Changing a minibinder against a cold-shock protein

The target, a cold-shock protein: MLVTESKRNEAADMTAAKAIKDIVFSYEKSSMETLENIIQDSVQFHVIEQEMLEREYIPKEVKNFFDHNGTCLYRVSSISYKGKVLSERLVFADTSLLPRHVKKELENECIPVEELVRQLDTRKNILYQGYQPSGHILELFDGCSVESHIYPTRKYQIVSKCKCLFYICEVFHAKHIYEVMECKEKDAKERTFTS

The starting binder, 80 residues long: SREEEERIIDILYDVTEEEAVEYIEENADSGMSLEEMVDDFADEVRDILEERGEWEAEMEDFLRDFVMFSLIILLFIRNQ

The two are predicted to dock like this:
Amino acid sequence: MLVTESKRNEAADMTAAKAIKDIVFSYEKSSMETLENIIQDSVQFHVIEQEMLEREYIPKEVKNFFDHNGTCLYRVSSISYKGKVLSERLVFADTSLLPRHVKKELENECIPVEELVRQLDTRKNILYQGYQPSGHILELFDGCSVESHIYPTRKYQIVSKCKCLFYICEVFHAKHIYEVMECKEKDAKERTFTS
Amino acid sequence: SREEEERIIDILYDVTEEEAVEYIEENADSGMSLEEMVDDFADEVRDILEERGEWEAEMEDFLRDFVMFSLIILLFIRNQ
Repeated sequence: MLVTESKRNEAADMTAAKAIKDIVFSYEKSSMETLENIIQDSVQFHVIEQEMLEREYIPKEVKNFFDHNGTCLYRVSSISYKGKVLSERLVFADTSLLPRHVKKELENECIPVEELVRQLDTRKNILYQGYQPSGHILELFDGCSVESHIYPTRKYQIVSKCKCLFYICEVFHAKHIYEVMECKEKDAKERTFTS
Repeated sequence: SREEEERIIDILYDVTEEEAVEYIEENADSGMSLEEMVDDFADEVRDILEERGEWEAEMEDFLRDFVMFSLIILLFIRNQ
């Protein structure tokens, strides 16, 4: 009587966790696209820091993805809305594997990695998606400002011809996203209040 | 420790996954602000864990952050 159990189980598969994975951790959409949809407004991309790191300064977690004794490009970038950071991204790249024009665009610190790889034959391999405590984020993002105890996090590599071009770790600042949405709600109320 | 934090996160994730969709369905049109819903749902999750004997004081630091992100995304999905 109770029981199209199979159909109920399909409906129950629509959990909060699944919905969040499908929206936030979908690797088919960029973080900018996702965040613009959530806040319903445009966001800004910024490179915060970029430098070449010697192998001994590359985190152990990252080191195993790259085959060489040399250096990697290290980039920290952010996506923000009116000066409030919504997400941060850590990138390690083996620039020796990149075509010269891609390397130059990366060195100019102008555009997200997603734009650079459109012109390359690459695949994304998912390494992690979930939530990470702030202590882990601080181990990877030297200088990351942490105000929360957990962060939604995704990690992936971009691969061409069985070689890792990029290792990417991305965190979302849920508190800041919440504050932006709350501020927009409050501003809307204030605009209707003209005395 | 890291192992303790991972355990706490797993517990909060499981309860939030079980409860958040129903919470939104029941309360999204209630007139509460986002802040009010975050506080209210966080209290509900704490109450559930207390009733189960699973609440730990260390969870308090994680609870609001976890609830906040879950509700933001689910409200976004609902409003599409």

The site combines target helices, carrying Ile20, Ile23, Val24 and Tyr178, with strands carrying Tyr131, Pro133 and Ile150. The binder's third helix supplies most of the contacts, flanked by its first and second. All structures and binding effects here come from computation, not measurement. Each round modifies the template, the best design so far.

Round 1 assesses p.Tyr13Glu + p.Ile77Lys, and predicted binding is stronger than the starting design's. In the first helix, Glu13 keeps the old tyrosine's contact with the target's Tyr131 but gives up Ala17. In the third, Lys77 lies against the target's Ala19 and Ile23 as isoleucine did, plausibly using the hydrocarbon stretch of its side chain. Neither change can be credited separately, and both enter the template.

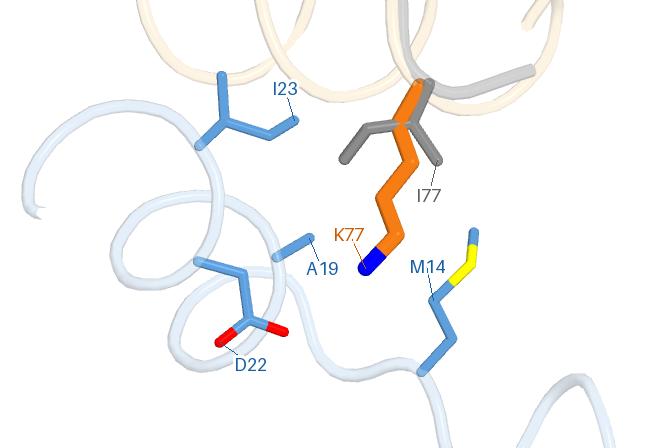
The p.Ile77Lys change near the target's Ala19, Asp22 and Ile23, with the old side chain gray, the new one orange and target residues blue. In every panel, a dashed line is a polar contact in that particular model; the text goes by what most predictions agree on, which may be fewer bonds.

Following p.Glu5His + p.Asp65Gln + p.Lys77Arg in round 2, the binder is predicted to bind more weakly. His5 still touches the target's Pro133, but Arg77 loses Ile23. The longer Gln65 hydrogen bonds to the target backbone at Ser148 and Ile150 instead of His149, and the binder's Asp61 loses hold of His149 too. Disturbing this loop may be costly. The template stays.

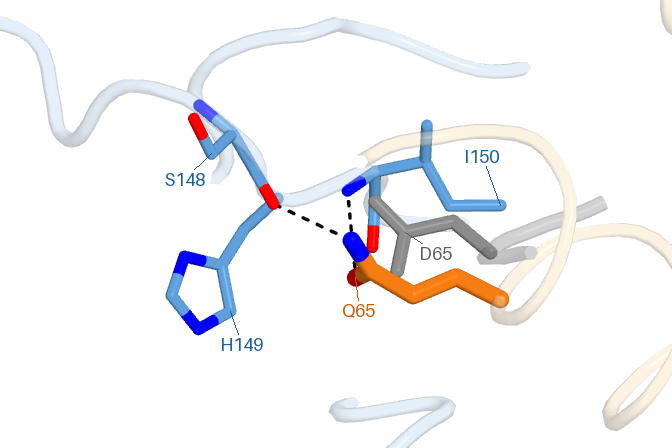
The p.Asp65Gln change beside the target's Ser148, His149 and Ile150.

In round 3, the p.Met68Gln form is predicted to perform far better than the template. Methionine in the third helix touched the target's Lys175 and Tyr178, while glutamine keeps only Tyr178. Nearby, the binder's Leu34 gains the target's Glu182, and its Ile72 trades Ile177 for Met181. A polar amide may suit this partly charged surface and let the neighbors settle. Gln68 is carried forward.

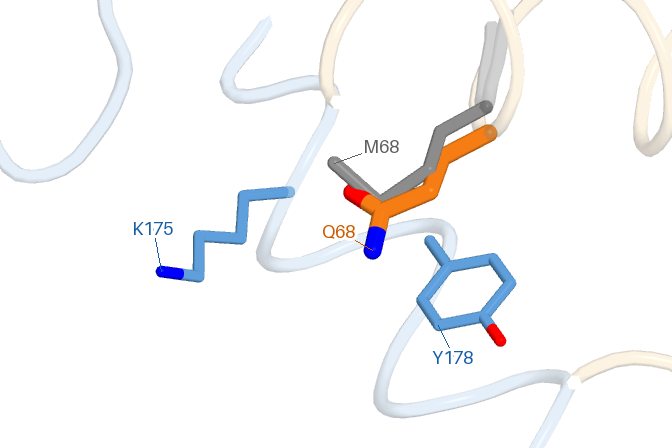
The p.Met68Gln change with the target's Lys175 and Tyr178.

For round 4's p.Ser33Thr + p.Phe62Tyr + p.Phe66Met, we'd expect much weaker binding than the template's. The loop residue Ser33 grazed the target's Glu185 and Lys189; threonine makes no lasting contact, and neighboring Leu34 loses its backbone hydrogen bond to Glu185. Tyr62 adds the target's Pro133, while Met66 keeps Tyr131 but drops Ile150. Any of the changes could be responsible, and none is kept.

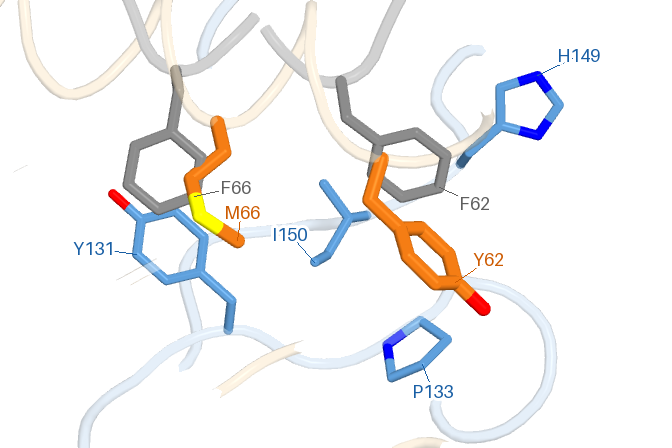
The p.Phe62Tyr and p.Phe66Met changes among the target's Tyr131, Pro133, His149 and Ile150.

Round 5 tests p.Arg2Asn + p.Glu17Asn + p.Ile72Phe, whose modelled binding is weaker than the template's. Neutral Asn2 cannot keep arginine's salt bridge to the target's Glu139, though Asn17 adds contact with Ala16. The bulky Phe72 reaches further, to the target's Ile38 and Ile177, but the binder's Leu34 loses Tyr178, Glu182 and Glu185. The ring may crowd the second helix away. The template stands.

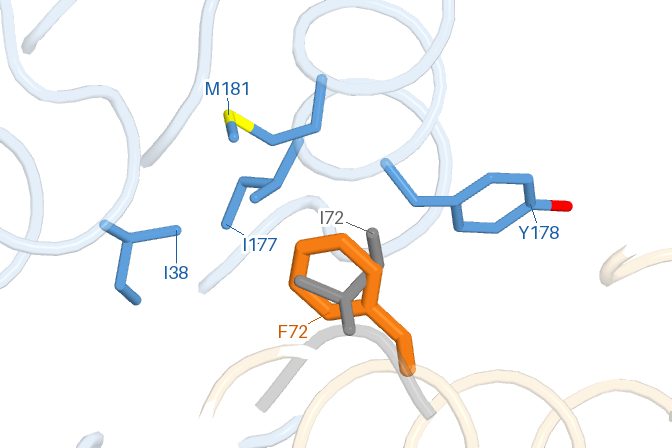
The p.Ile72Phe change among the target's Ile38, Ile177, Tyr178 and Met181.

After p.Glu19Ile + p.Glu35Met + p.Lys77Glu in round 6, computed binding is far weaker. No reliable bound arrangement emerges, so there are no new contacts to read. The binder's Glu19 had no stable partner, its Glu35 sat near the target's Glu182, and its Lys77 touched Ala19 and Ile23. Putting an acid near the target's Asp22 could be unfavorable, but that is conjecture. All are discarded.

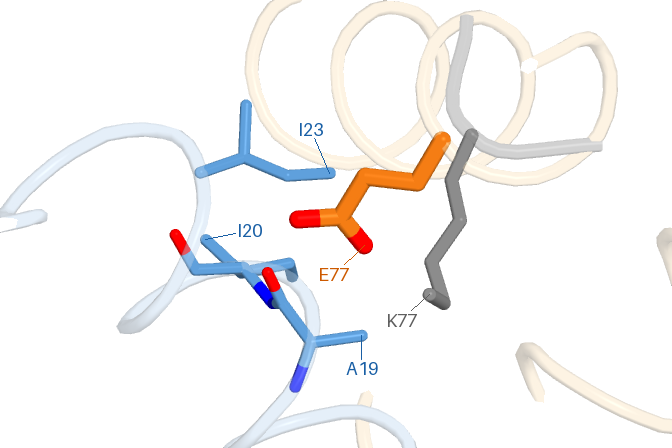
The p.Lys77Glu variant laid onto the template's pose, near the target's Ala19, Ile20 and Ile23.

Round 7's p.Asp61Ile form performs worse than the template in the prediction. Both side chains rest against the target's His149, and the only loss is distant, between the binder's Glu17 and the target's Ala17. The contacts explain little, though a polar residue may suit this histidine better than a greasy one. Asp61 stays.

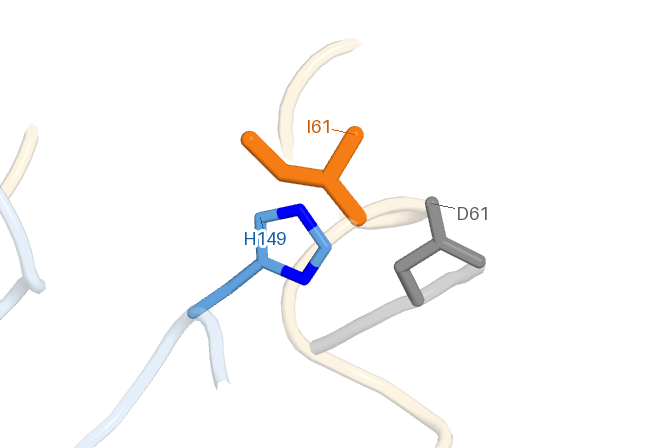
The p.Asp61Ile change beside the target's His149.

With p.Ile9Met + p.Ser33Val + p.Glu35Leu in round 8, we'd expect far weaker binding. The model cannot place this variant with confidence. It replaces the first-helix isoleucine that sat against the target's Pro133 and Ile150, and puts hydrophobic groups where the template faces the charged Glu182, Glu185 and Lys189. Either could hurt, and the template is unchanged.

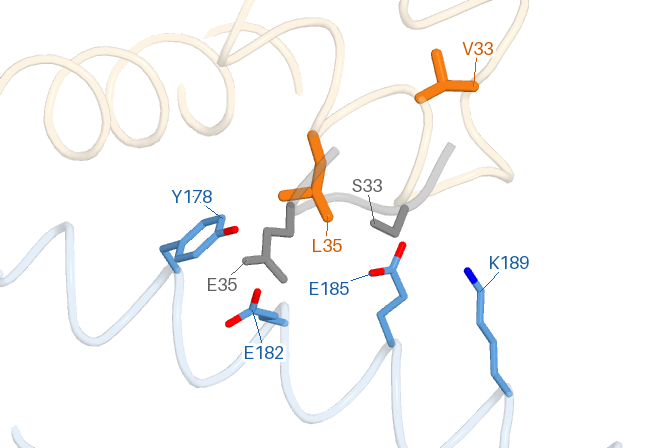
The p.Glu35Leu and p.Ser33Val changes laid onto the template's pose, near the target's Tyr178, Glu182, Glu185 and Lys189.

Round 9 examines p.Glu35Lys + p.Val38Asp + p.Phe69Leu, and predicted binding falls below the template's. Lys35 removes a like-charge pairing with the target's Glu182, but Asp38 only brushes Tyr178, where valine sat snugly. Phe69 spanned the target's Val24, Tyr131, Pro152 and Ala174; leucine retains only Tyr131, probably leaving this hydrophobic pocket underfilled. Nothing is carried forward.

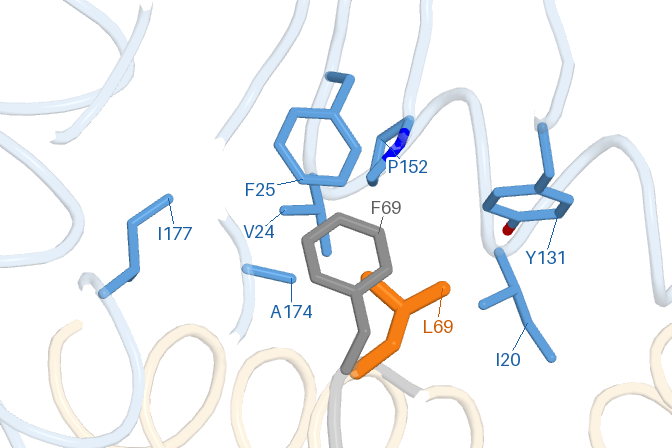
The p.Phe69Leu change among target residues including Val24, Tyr131, Pro152 and Ala174.

Following p.Ile8Arg in round 10, the binder is expected to bind much more weakly. Neither residue at this first-helix position keeps contact with the target. The binder's distant Leu34 loses its backbone hydrogen bond to Glu185, but the contacts offer no direct explanation for so large a drop. The template keeps Ile8.

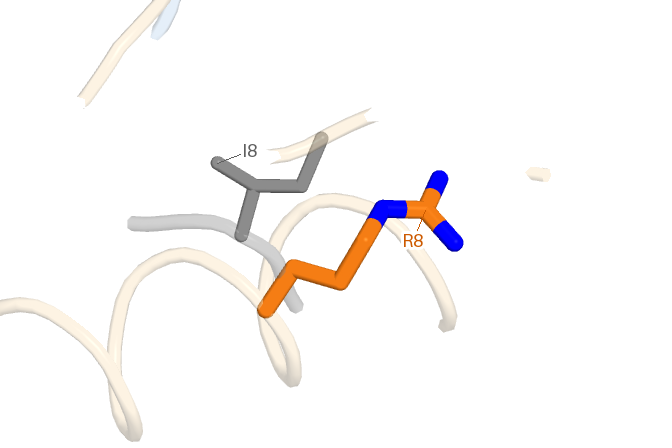
The p.Ile8Arg change, with no target residue close enough to draw.

In round 11, the p.Glu18Lys + p.Phe62Leu + p.Phe76Thr form is predicted to perform on a par with the template. Lys18 still touches the target's Asp13, now without like-charge repulsion, and Leu62 keeps His149 and Ile150. The smaller Thr76 holds the target's Ile38 but releases Ile23 and Asn37. Either these rings are dispensable or gains and losses cancel. The template remains.

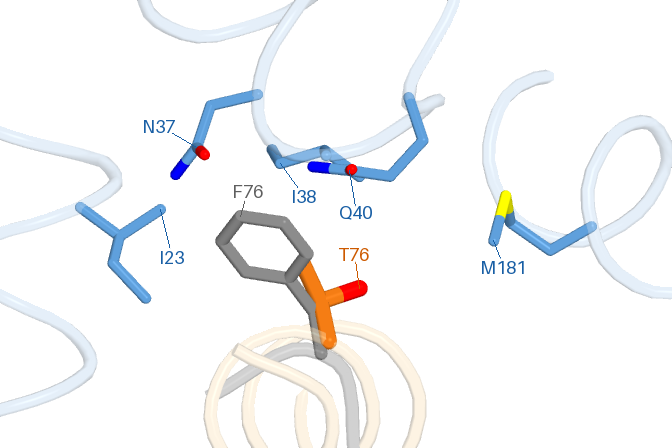
The p.Phe76Thr change near the target's Ile23, Asn37 and Ile38.

For round 12's p.Glu17Ile + p.Glu35Tyr + p.Ile73Met, we'd expect weaker binding than the template's. Ile17 adds the target's Ile20, and Tyr35 leans on Tyr178. Met73 keeps the target's Val24 but swaps Ile20 and Ile23 for Thr34 and Ile38. The whole binder shifts, and its Leu34 loses Glu182 and Glu185. Branched isoleucine may hold position 73 in register better than flexible methionine. The variant is dropped.

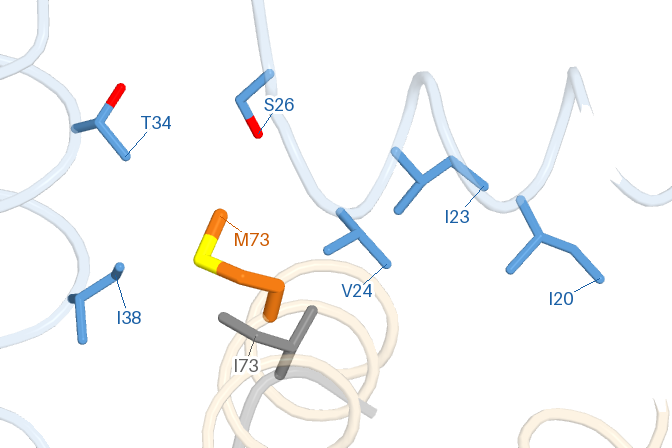
The p.Ile73Met change among the target's Ile20, Ile23, Val24, Thr34 and Ile38.

Round 13 assesses p.Ser33Thr + p.Phe66Met, and computed binding is far weaker than the template's. Here Met66 preserves phenylalanine's contacts with the target's Tyr131 and Ile150. Thr33 again loses serine's light touch on Glu185 and Lys189, and the binder's Leu34 lets go of Glu182 and Glu185. That casts suspicion on the loop change without isolating it. Neither is adopted.

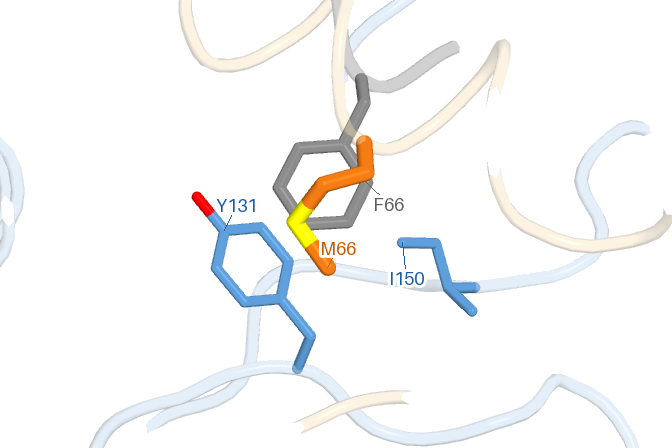
The p.Phe66Met change against the target's Tyr131 and Ile150.

After p.Glu5Asp + p.Phe69Met in round 14, the binder is predicted to bind much more weakly. Asp5 keeps the target's Pro133. Met69 holds Tyr131 and Pro152 and adds Ile150, but abandons Val24 and Ala174. The binder shifts, pulling its Leu34 off Glu182 and Glu185. As with leucine, the pocket seems to miss the broad ring. The template is retained.

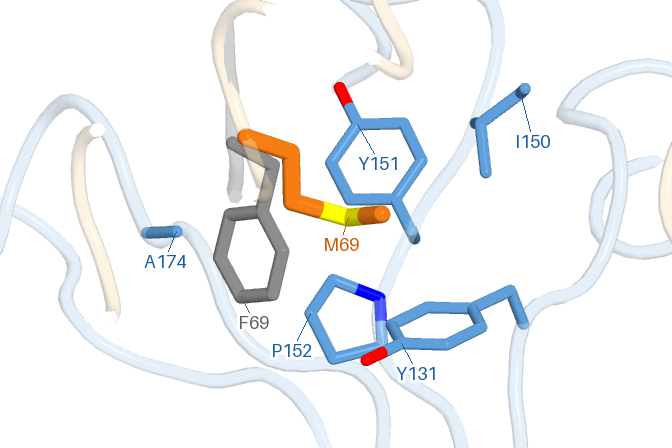
The p.Phe69Met change near the target's Tyr131, Ile150, Pro152 and Ala174, with the old binder laid onto the new pose.

Round 15's p.Glu35Lys + p.Phe66Met + p.Ile72Val form is modelled as performing better than the template. Lys35 only skims the target's Tyr178 and Glu182, but plausibly relieves repulsion from the latter. Met66 keeps Tyr131 and Ile150, and the smaller Val72 keeps Tyr178 and Met181, perhaps making room for the binder's Leu34, which now reaches Met181. All enter the template. Met66 is thus tolerated here, which points further toward Thr33 in the earlier losses.

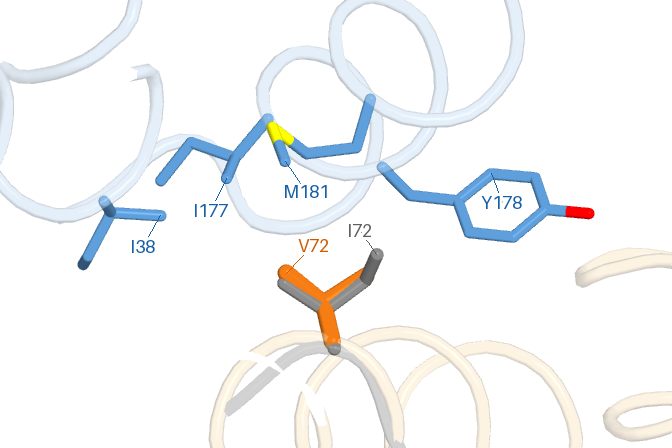
The p.Ile72Val change among the target's Ile38, Ile177, Tyr178 and Met181.

For p.Val38Ala + p.Phe69Glu + p.Phe76Arg in round 16, we'd expect far weaker binding. No dependable complex is predicted. The changes shorten the valine that met the target's Tyr178 and replace two rings with charges. Burying Glu69 among the target's Val24, Tyr131 and Pro152 is a likely problem, since a carboxylate pays heavily for leaving water. None is kept.

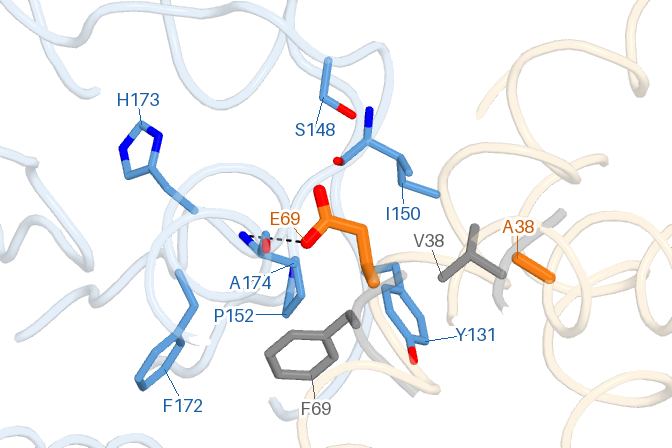
The p.Phe69Glu and p.Val38Ala changes, with target residues including Tyr131, Pro152, Phe172 and Ala174.

Round 17 tests p.Ile8Arg + p.Phe62Tyr + p.Phe76Ala, and predicted binding is stronger than the template's. Arg8 still has no steady partner, Tyr62 keeps the target's His149 and Ile150, and Ala76 retains only Ile38. The binder's Glu13 and Glu17 gain salt bridges to the target's Lys21, perhaps outweighing the hydrogen bond lost between its Arg2 and the target's His136. All are kept, although Arg8 alone did badly in round 10, a reversal the contacts do not explain.

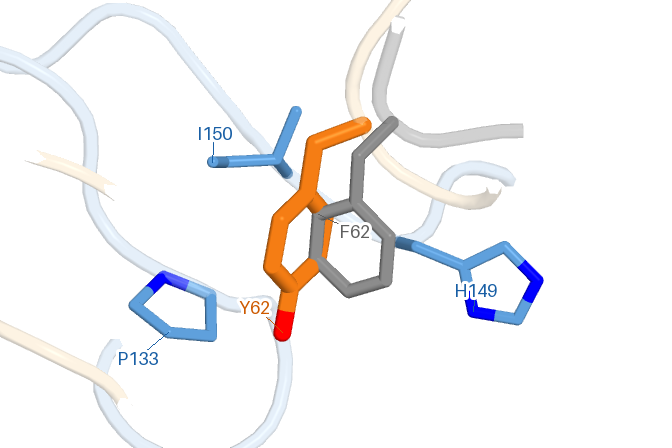
The p.Phe62Tyr change beside the target's Pro133, His149 and Ile150.

This is the best design overall, with a confidently modelled interface and far stronger predicted binding than the start: SREEEERRIDILEDVTEEEAVEYIEENADSGMSLKEMVDDFADEVRDILEERGEWEAEMEDYLRDMVQFSLVILLAKRNQ

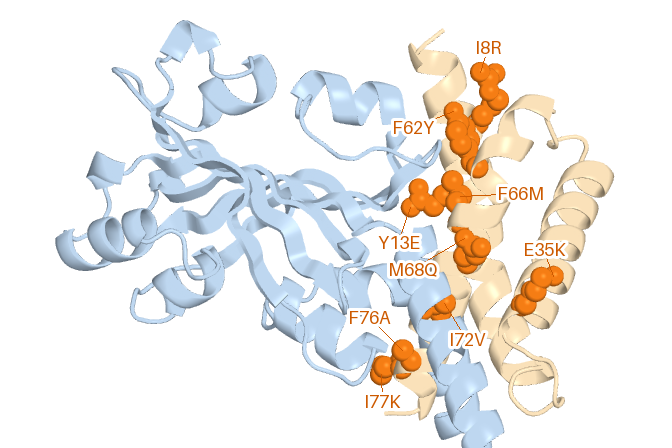
The final complex, with the target pale blue, the binder pale orange and side chains that differ from the start as orange spheres.

The predictions favor a hydrophobic center on the binder's third helix: Phe69 against the target's Val24, Pro152, Phe172 and Ala174, Ile73 against Ile20, Ile23 and Val24, and a compact residue at 72 against Tyr178 and Met181. Binder positions 62, 66 and 76 allow more variety, while Ile9 covers the target's Pro133 and Ile150, and Leu34 and Val38 flank its Tyr178.

Around that center, they favor polar side chains: Gln68, the one gain traced to a single change, and Asp61 by the target's His149. The best design also sets Arg2 against the target's Glu139, Glu13 and Glu17 against Lys21, and Lys35 near Glu182. Avoid a greasy residue at binder position 61 and, more tentatively because these changes never came alone, replacing Phe69 or Ser33, enlarging residue 72 or placing an acid at 77. Preserve the hydrogen bond from the binder's Leu34 backbone to the target's Glu185, whose loss repeatedly accompanies weaker predicted binding.